# Refining a minibinder against succinate–CoA ligase [ADP-forming] subunit beta

Target sequence: MGMLYEYEAKELFRKHGIPTPANKLYENKESIDEFVKEINQKTFMAKGQALAGGRGKAGLIKKVSAEEAEDYIKSIIGKDHKGKPIQQVMLEEPMTIAKEYYLAIMINNATGNYHVLSSSMGGVDIESVAKEHPEAIFRQDLPIDFEPLPYQFVDLGKKLGFQGRVLNQFTNIMVKMFSMAISKDLTLVEINPLILTEDNKLIAADAKVVVDKNAYYRNKDLAQLKSQIDQYTELELEATEAGISYVELDGEIGIIACGAGLSMATCDLLEYYGSSPANFLDVGGGADREKVHKALDILSREKIKGIFINVFGGITRCDEVAHGIISAKEELNIDVPMVIRLIGTNDKEGIKILEENGFHAFGEMKPAAKKIVELIKGGN

Starting binder: MKTKKEYFEEYKKDLKLLRFPSKNKEVLKRLYKLFEFLEENGDESDIDIKYEVAEIIEILEIRLED

Backbone model:
């Protein structure tokens, strides 16, 4: 799951021009006096930062006086929330709320569209609104590759009751949300509530953002956020340090591929043939001995039933890659079935070397994928 | 006529679309053009990307047969 902490989501919003309340993050006994003086208000919102929901019910979101704020922050840092201690609290300026709205964009993987969900009944659970007040829910679909422009959101804004300058604010926020989601490969952007202040400003009072973990290789700034690191497994951390893009999945077949696109497509191919990938793993451009050895080292520590290596030897000769696979299997004591699909310079020689050493090696994708699925069904 | 830079920017966008089956035919058409461009205009520094493109083409062809 690629969920951001709220403070991280709001920083991303600000970088893309989406208005948020002024805020500051606190991790320890830091003085809050400078921020309190700068905002010059009697009360503030204190928000414990957590990835698990239910912060309000857990007492992690509270309106506090300027005098209480520091003690409250200290009281919730270290507090357990669904098995994880709160490490950070965001102090946020108070807002004068005239009305609350719900706004979300998400990817529908089956259709290849963005789905917009909105309501004039914000600040509450949207599933309850959908059940009790379906007439208050407004939807819009947009192609995954569309170019966001304000005119596309005018009708939606009017359905929410916006007019004039507030409607212009709404359409601009929608364009910025989509531009952000498209450029950063976000699978969910939710604002609940999007507030209309008493002075007619639209502001994102909350922010929930989910990153596509398969897109980390092209969004390295997001991949290194505290929220993402806090969600990594030990193997995912080790792979990151080694420069390998690795994501744990729930399946049976360990995958090594060259390139993120090929890694995803290889995962899909195994599912097409009735199996399930244990991971996403991208060694980068063309394979070499060191990259393959490190990838096999990582996979050898997973509970998997087989390994499918789908690589090309670009600059590195395929016979060298073949020798690297043979030595890595021996050095790492890999006992599960392995199938290698290998193409590139000297690929026929590399395949021959692998076959002579008892491996299942192929130049063609289809028979290779079928073979590993067959082998894990039959044991060995 | 597209430059190498324009082809590679298009490829980066196409990689984002691979997860959507409804886009497979469209992406495949563009990948064929990119592969042809690399065959005609590529140099030794393009070897890895040319193989990557060819392998993704093969997988998409398999998925679209059925």

Nothing here was measured: all structures and binding effects are computational predictions.

## Round 1: E55M

Predicted binding with E55M improves. In the binder's third helix, E55 forms a salt bridge with target R341 while lying against hydrophobic L262, I343 and M365. Methionine gives up the bridge but also reaches target N310, V311 and F312. This largely nonpolar site probably suits a flexible, uncharged side chain better than a carboxylate. The variant becomes the current lead.

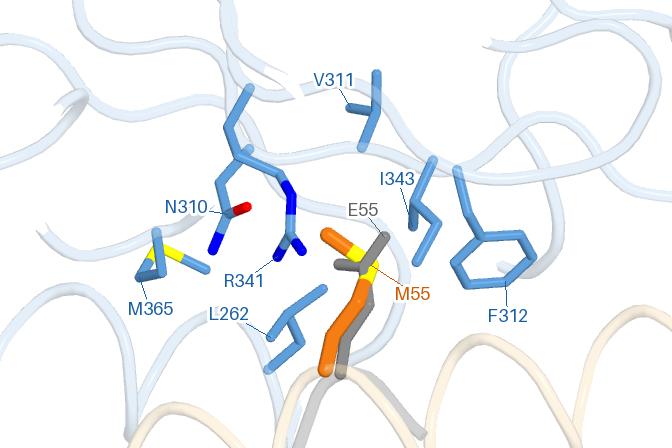
E55M near target L262, F312, R341 and I343, with the old side chain gray, the new one orange and target residues blue. The close-ups each come from a single predicted structure, whose polar contacts are dashed; the text goes by what most predictions agree on, which may be fewer bonds.

## Round 2: K16R + K23Y

Flagging K16R + K23Y: predicted binding is probably indistinguishable from the current lead's. In the first helix, R16 trades lysine's hydrogen bond to the target I182 backbone for a salt bridge with D185. In the second, Y23 rests against target I144 and D145, where lysine only grazed D145. Binder I62 loses contact with target L269. Gains and losses may cancel, and neither swap is kept.

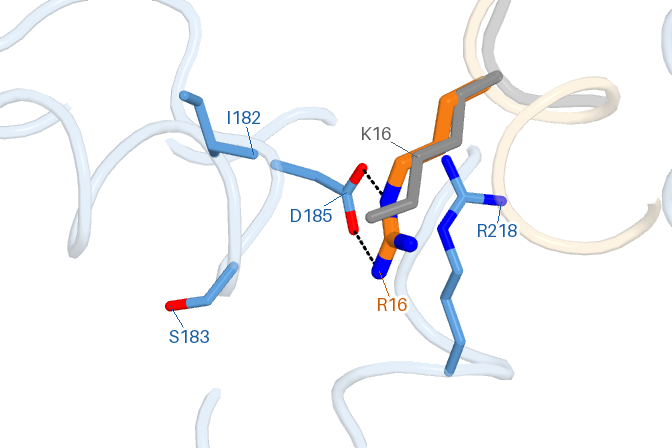
K16R beside target I182, D185 and R218.

## Round 3: L15I + F20Y + N24K

L15I + F20Y + N24K on the binder: predicted binding is up on the current lead. I15, in the first helix, sits more firmly against target G261. Loop residue Y20 keeps phenylalanine's contacts with target G112 and I144 but loses I107 and N109. In the second helix, N24 had no steady partner, whereas K24 pairs with target D268. That charge pair is a plausible contributor, though no swap is tested alone. All three carry forward.

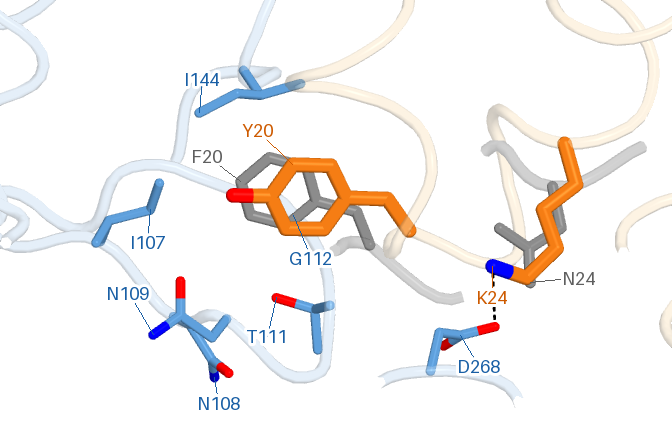
F20Y and N24K with target I107, N109, G112, I144 and D268.

## Round 4: K12E + L18I

Summary for K12E + L18I: a predicted improvement. Both sit in the first helix. K12 had no stable contact, but E12 hydrogen-bonds to target Y217 and forms a salt bridge with R218. I18 keeps leucine's contact with target G261 and adds A265. Better charge matching, a closer fit or both could be responsible, and both swaps join the current lead.

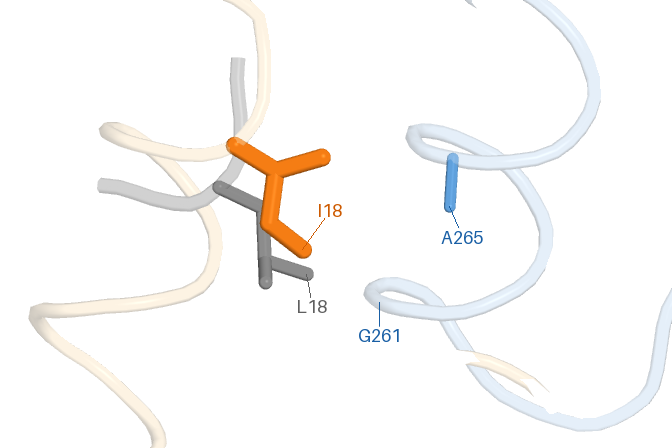
L18I next to target G261 and A265.

## Round 5: E26Y + Y51V

Computationally, the binder carrying E26Y + Y51V binds less favorably than the current lead. In the second helix, Y26 replaces a like-charge encounter with target D145 by a hydrogen bond, although binder K23 loses its bridge to that aspartate. In the third, Y51 covers target F312, G314 and G344, while valine reaches only F312. Glycines leave backbone exposed for a flat ring to lie on, so the lost coverage may matter. The pair is dropped.

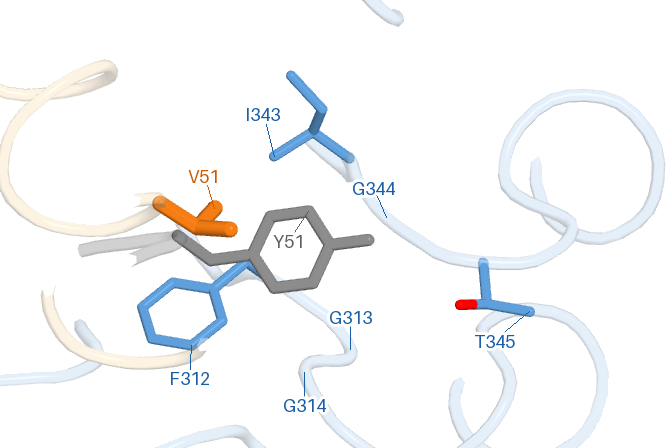
Y51V facing target F312, G314 and G344.

## Round 6: R19H + Y51Q

Predicted binding with R19H + Y51Q worsens sharply. No reliable bound structure emerges, so only the old contacts offer clues. Loop residue R19 had a salt bridge with target D212, which the shorter, mostly neutral histidine is unlikely to preserve, and glutamine removes the ring at binder position 51. Either could be costly, and neither is retained.

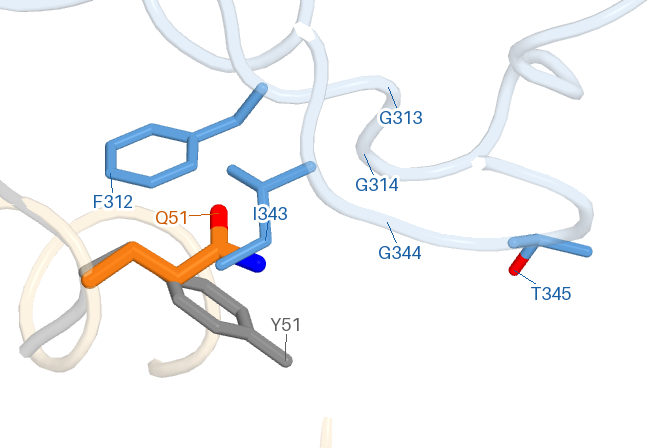
Y51Q with target F312, G314 and G344.

## Round 7: K24R + I47W + I59M

Flagging K24R + I47W + I59M: probably far looser than the current lead, with no dependable pose predicted. Previously, K24 paired with target D268. In the third helix, I47 brushed target I315, and I59 nestled against A265, L269 and M365. Tryptophan's bulk or methionine's different shape might disturb the fit, but the cause is unresolved. The current lead stays.

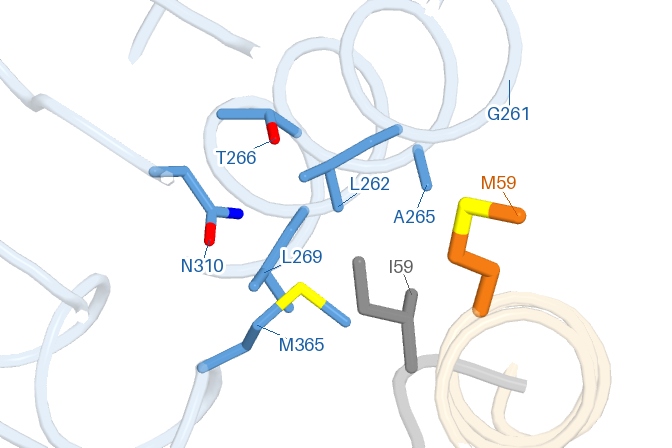
I59M among target A265, L269 and M365.

## Round 8: K23Y

K23Y on the binder: predicted binding is far down on the current lead, and the complex cannot be modelled with confidence. Tyrosine cannot keep lysine's salt bridge with target D145. Yet the same swap was tolerated alongside K16R in round 2, when that bridge was absent, so its cost seems to depend on the surrounding sequence. K23 remains.

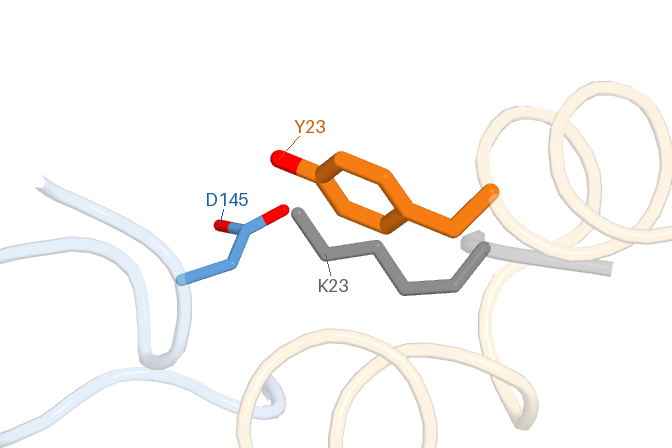
K23Y near target D145, with the variant laid onto the earlier design's pose.

## Round 9: K16R + R63L

Summary for K16R + R63L: an improvement in the prediction. R16 preserves the salt bridge with target D185 and lies along R218 despite their like charges, giving up the hydrogen bond to I182. Late in the third helix, L63 exchanges arginine's bridge with target D268 for close contact with it, while still touching Y272. Binder K23 and I47 also gain contacts with target I144 and G314, respectively. The credit cannot be divided, and both swaps enter the current lead.

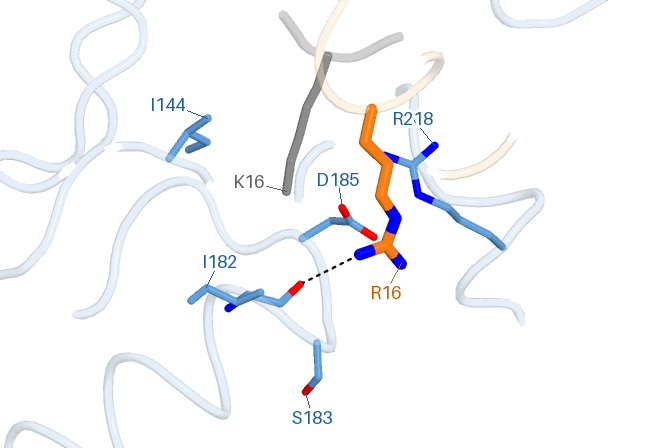
K16R with target I144, I182, D185 and R218.

## Round 10: Y51E + L63R

In the model, the binder carrying Y51E + L63R compares unfavorably with the current lead. E51 touches target F312 but leaves G314 and G344 uncovered. R63 restores the bridge with target D268, which apparently does not compensate, or may itself be less suitable than leucine. Both swaps are set aside.

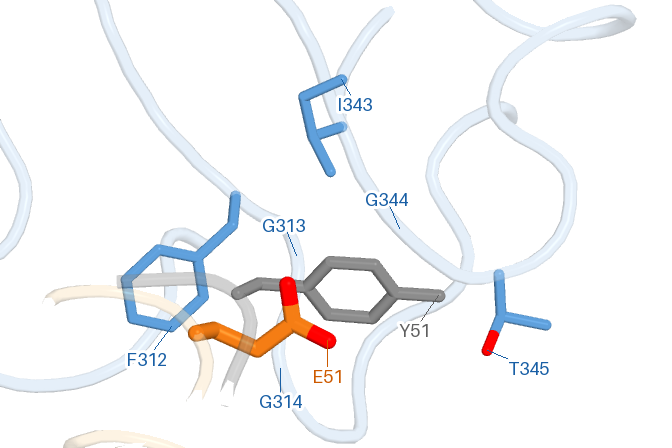
Y51E opposite target F312, G314 and G344.

## Round 11: K23Y + F37Y + M55Q

Predicted binding with K23Y + F37Y + M55Q worsens. Y23 loses the bridge with target D145 but hydrogen-bonds to N113. Binder position 37, in the second helix, makes no steady target contact either way. Q55 hydrogen-bonds to target R341 but lets go of N310 and V311. A polar residue at 55 being less suitable would agree with round 1, though the other swaps cloud the comparison. None is kept.

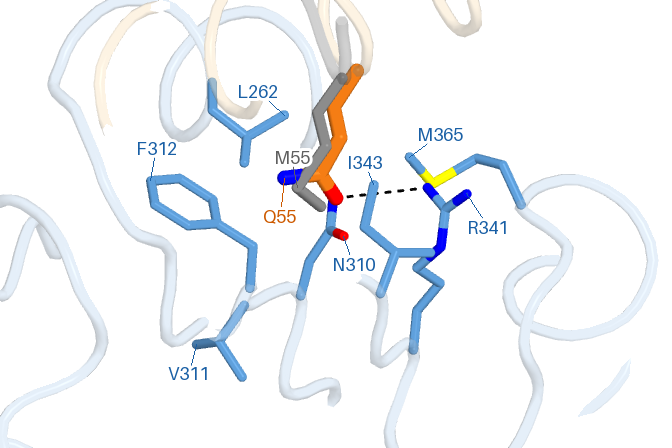
M55Q surrounded by target L262, N310, V311, F312 and R341.

## Round 12: K23Y + Y51E

Flagging K23Y + Y51E: computed binding is probably level with the current lead's. Y23 replaces the bridge to target D145 with hydrogen bonds to N113 and the I144 backbone. E51 loses target G344 but hydrogen-bonds to the G314 backbone, and binder E52 gains a bond to the target G261 backbone. These may offset the losses, showing how poorly a swap's effect transfers between combinations. The current lead is unchanged.

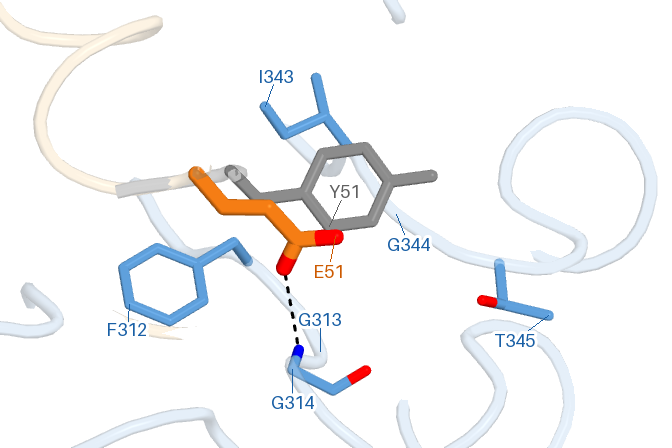
Y51E near target F312, G314 and G344.

## Round 13: L17G + E52L

L17G + E52L on the binder: predicted binding falls far below the current lead's, without a trustworthy pose. L17 only skimmed target I144 and D145, but glycine could destabilize the first helix. E52, in the third helix, lay against target F312, and leucine removes its capacity for side-chain hydrogen bonds. The contacts alone do not explain so large a drop. Both swaps are discarded.

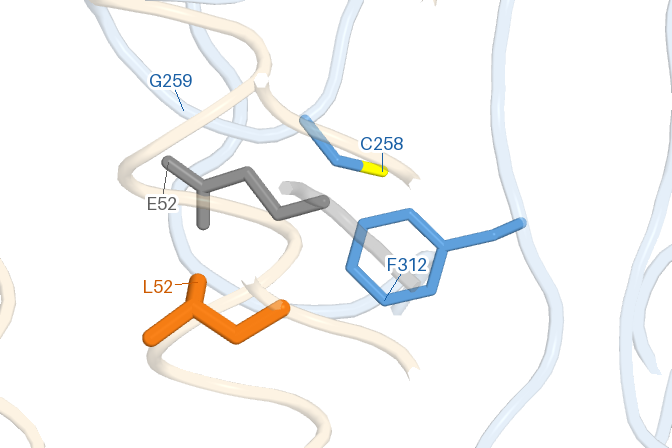
E52L near target C258, G259 and F312, with the variant laid onto the earlier design's pose.

## Round 14: Y51E + I56V + L63R

Summary for Y51E + I56V + L63R: a neutral change in predicted binding. E51 again gives up target G314 and G344, and R63 regains D268 as a charge partner. In the third helix, V56 keeps target G261 and L262 and adds A265. Only I56V separates this variant from round 10, so the smaller residue may help in this setting, perhaps by letting the helices sit closer. The current lead stands.

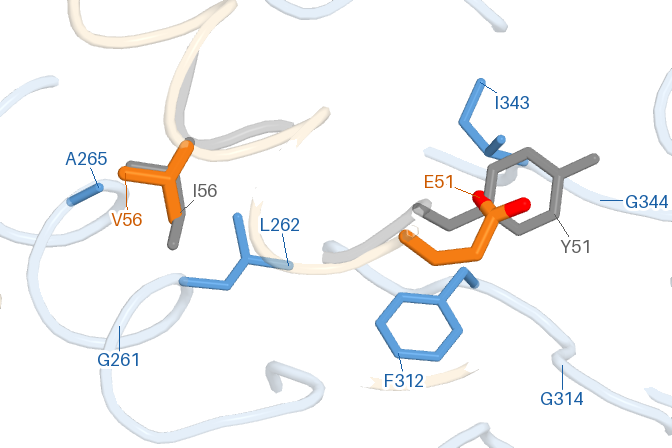
Y51E and I56V with target G261, L262, A265, F312 and G314.

## The final design

The best design comes from round 9 and carries K12E + L15I + K16R + L18I + F20Y + N24K + E55M + R63L. It is predicted to bind far better than the starting binder, with a confidently modelled interface.

Final binder: MKTKKEYFEEYEKDIRLIRYPSKKKEVLKRLYKLFEFLEENGDESDIDIKYEVAMIIEILEILLED

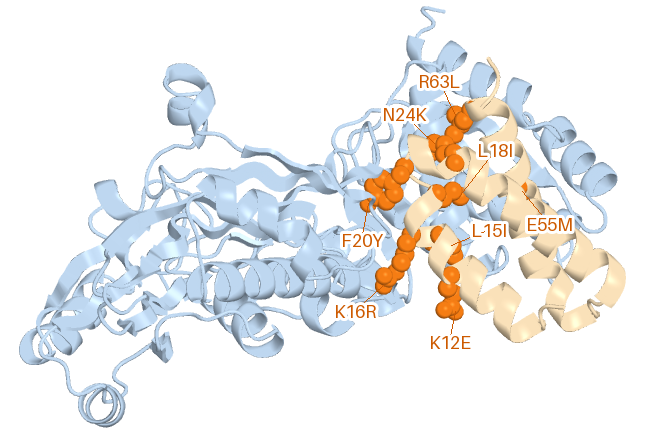
The whole final complex, with the target pale blue, the binder pale orange and side chains that differ from the start as orange spheres.

## What this target wants

The predictions favor a hydrophobic face on the binder's third helix. Methionine at 55, the only gain traced to a lone swap on the current lead, fits among target L262, F312, I343 and M365. Aliphatic residues at 56, 59 and 62 follow the target helix from G261 to L269, with leucine at 63 beside Y272. Tyrosine at 51 covers target F312, G314 and G344. No variant replacing it improves, although glutamate is tolerated in some combinations. Binder I15 against target G261 and Y20 against I144 extend the nonpolar contact.

Around this core, the models favor complementary charges: binder R16, R19, K23 and K24 meet target D185, D212, D145 and D268, while binder E58 and E65 meet target R341 and K366. Binder E12 can pair with target R218, though not consistently.

The predictions argue against glutamate at binder position 55 and against tyrosine at 23 on its own. R19H + Y51Q, K24R + I47W + I59M and L17G + E52L are also best avoided as combinations, since their individual effects remain unknown.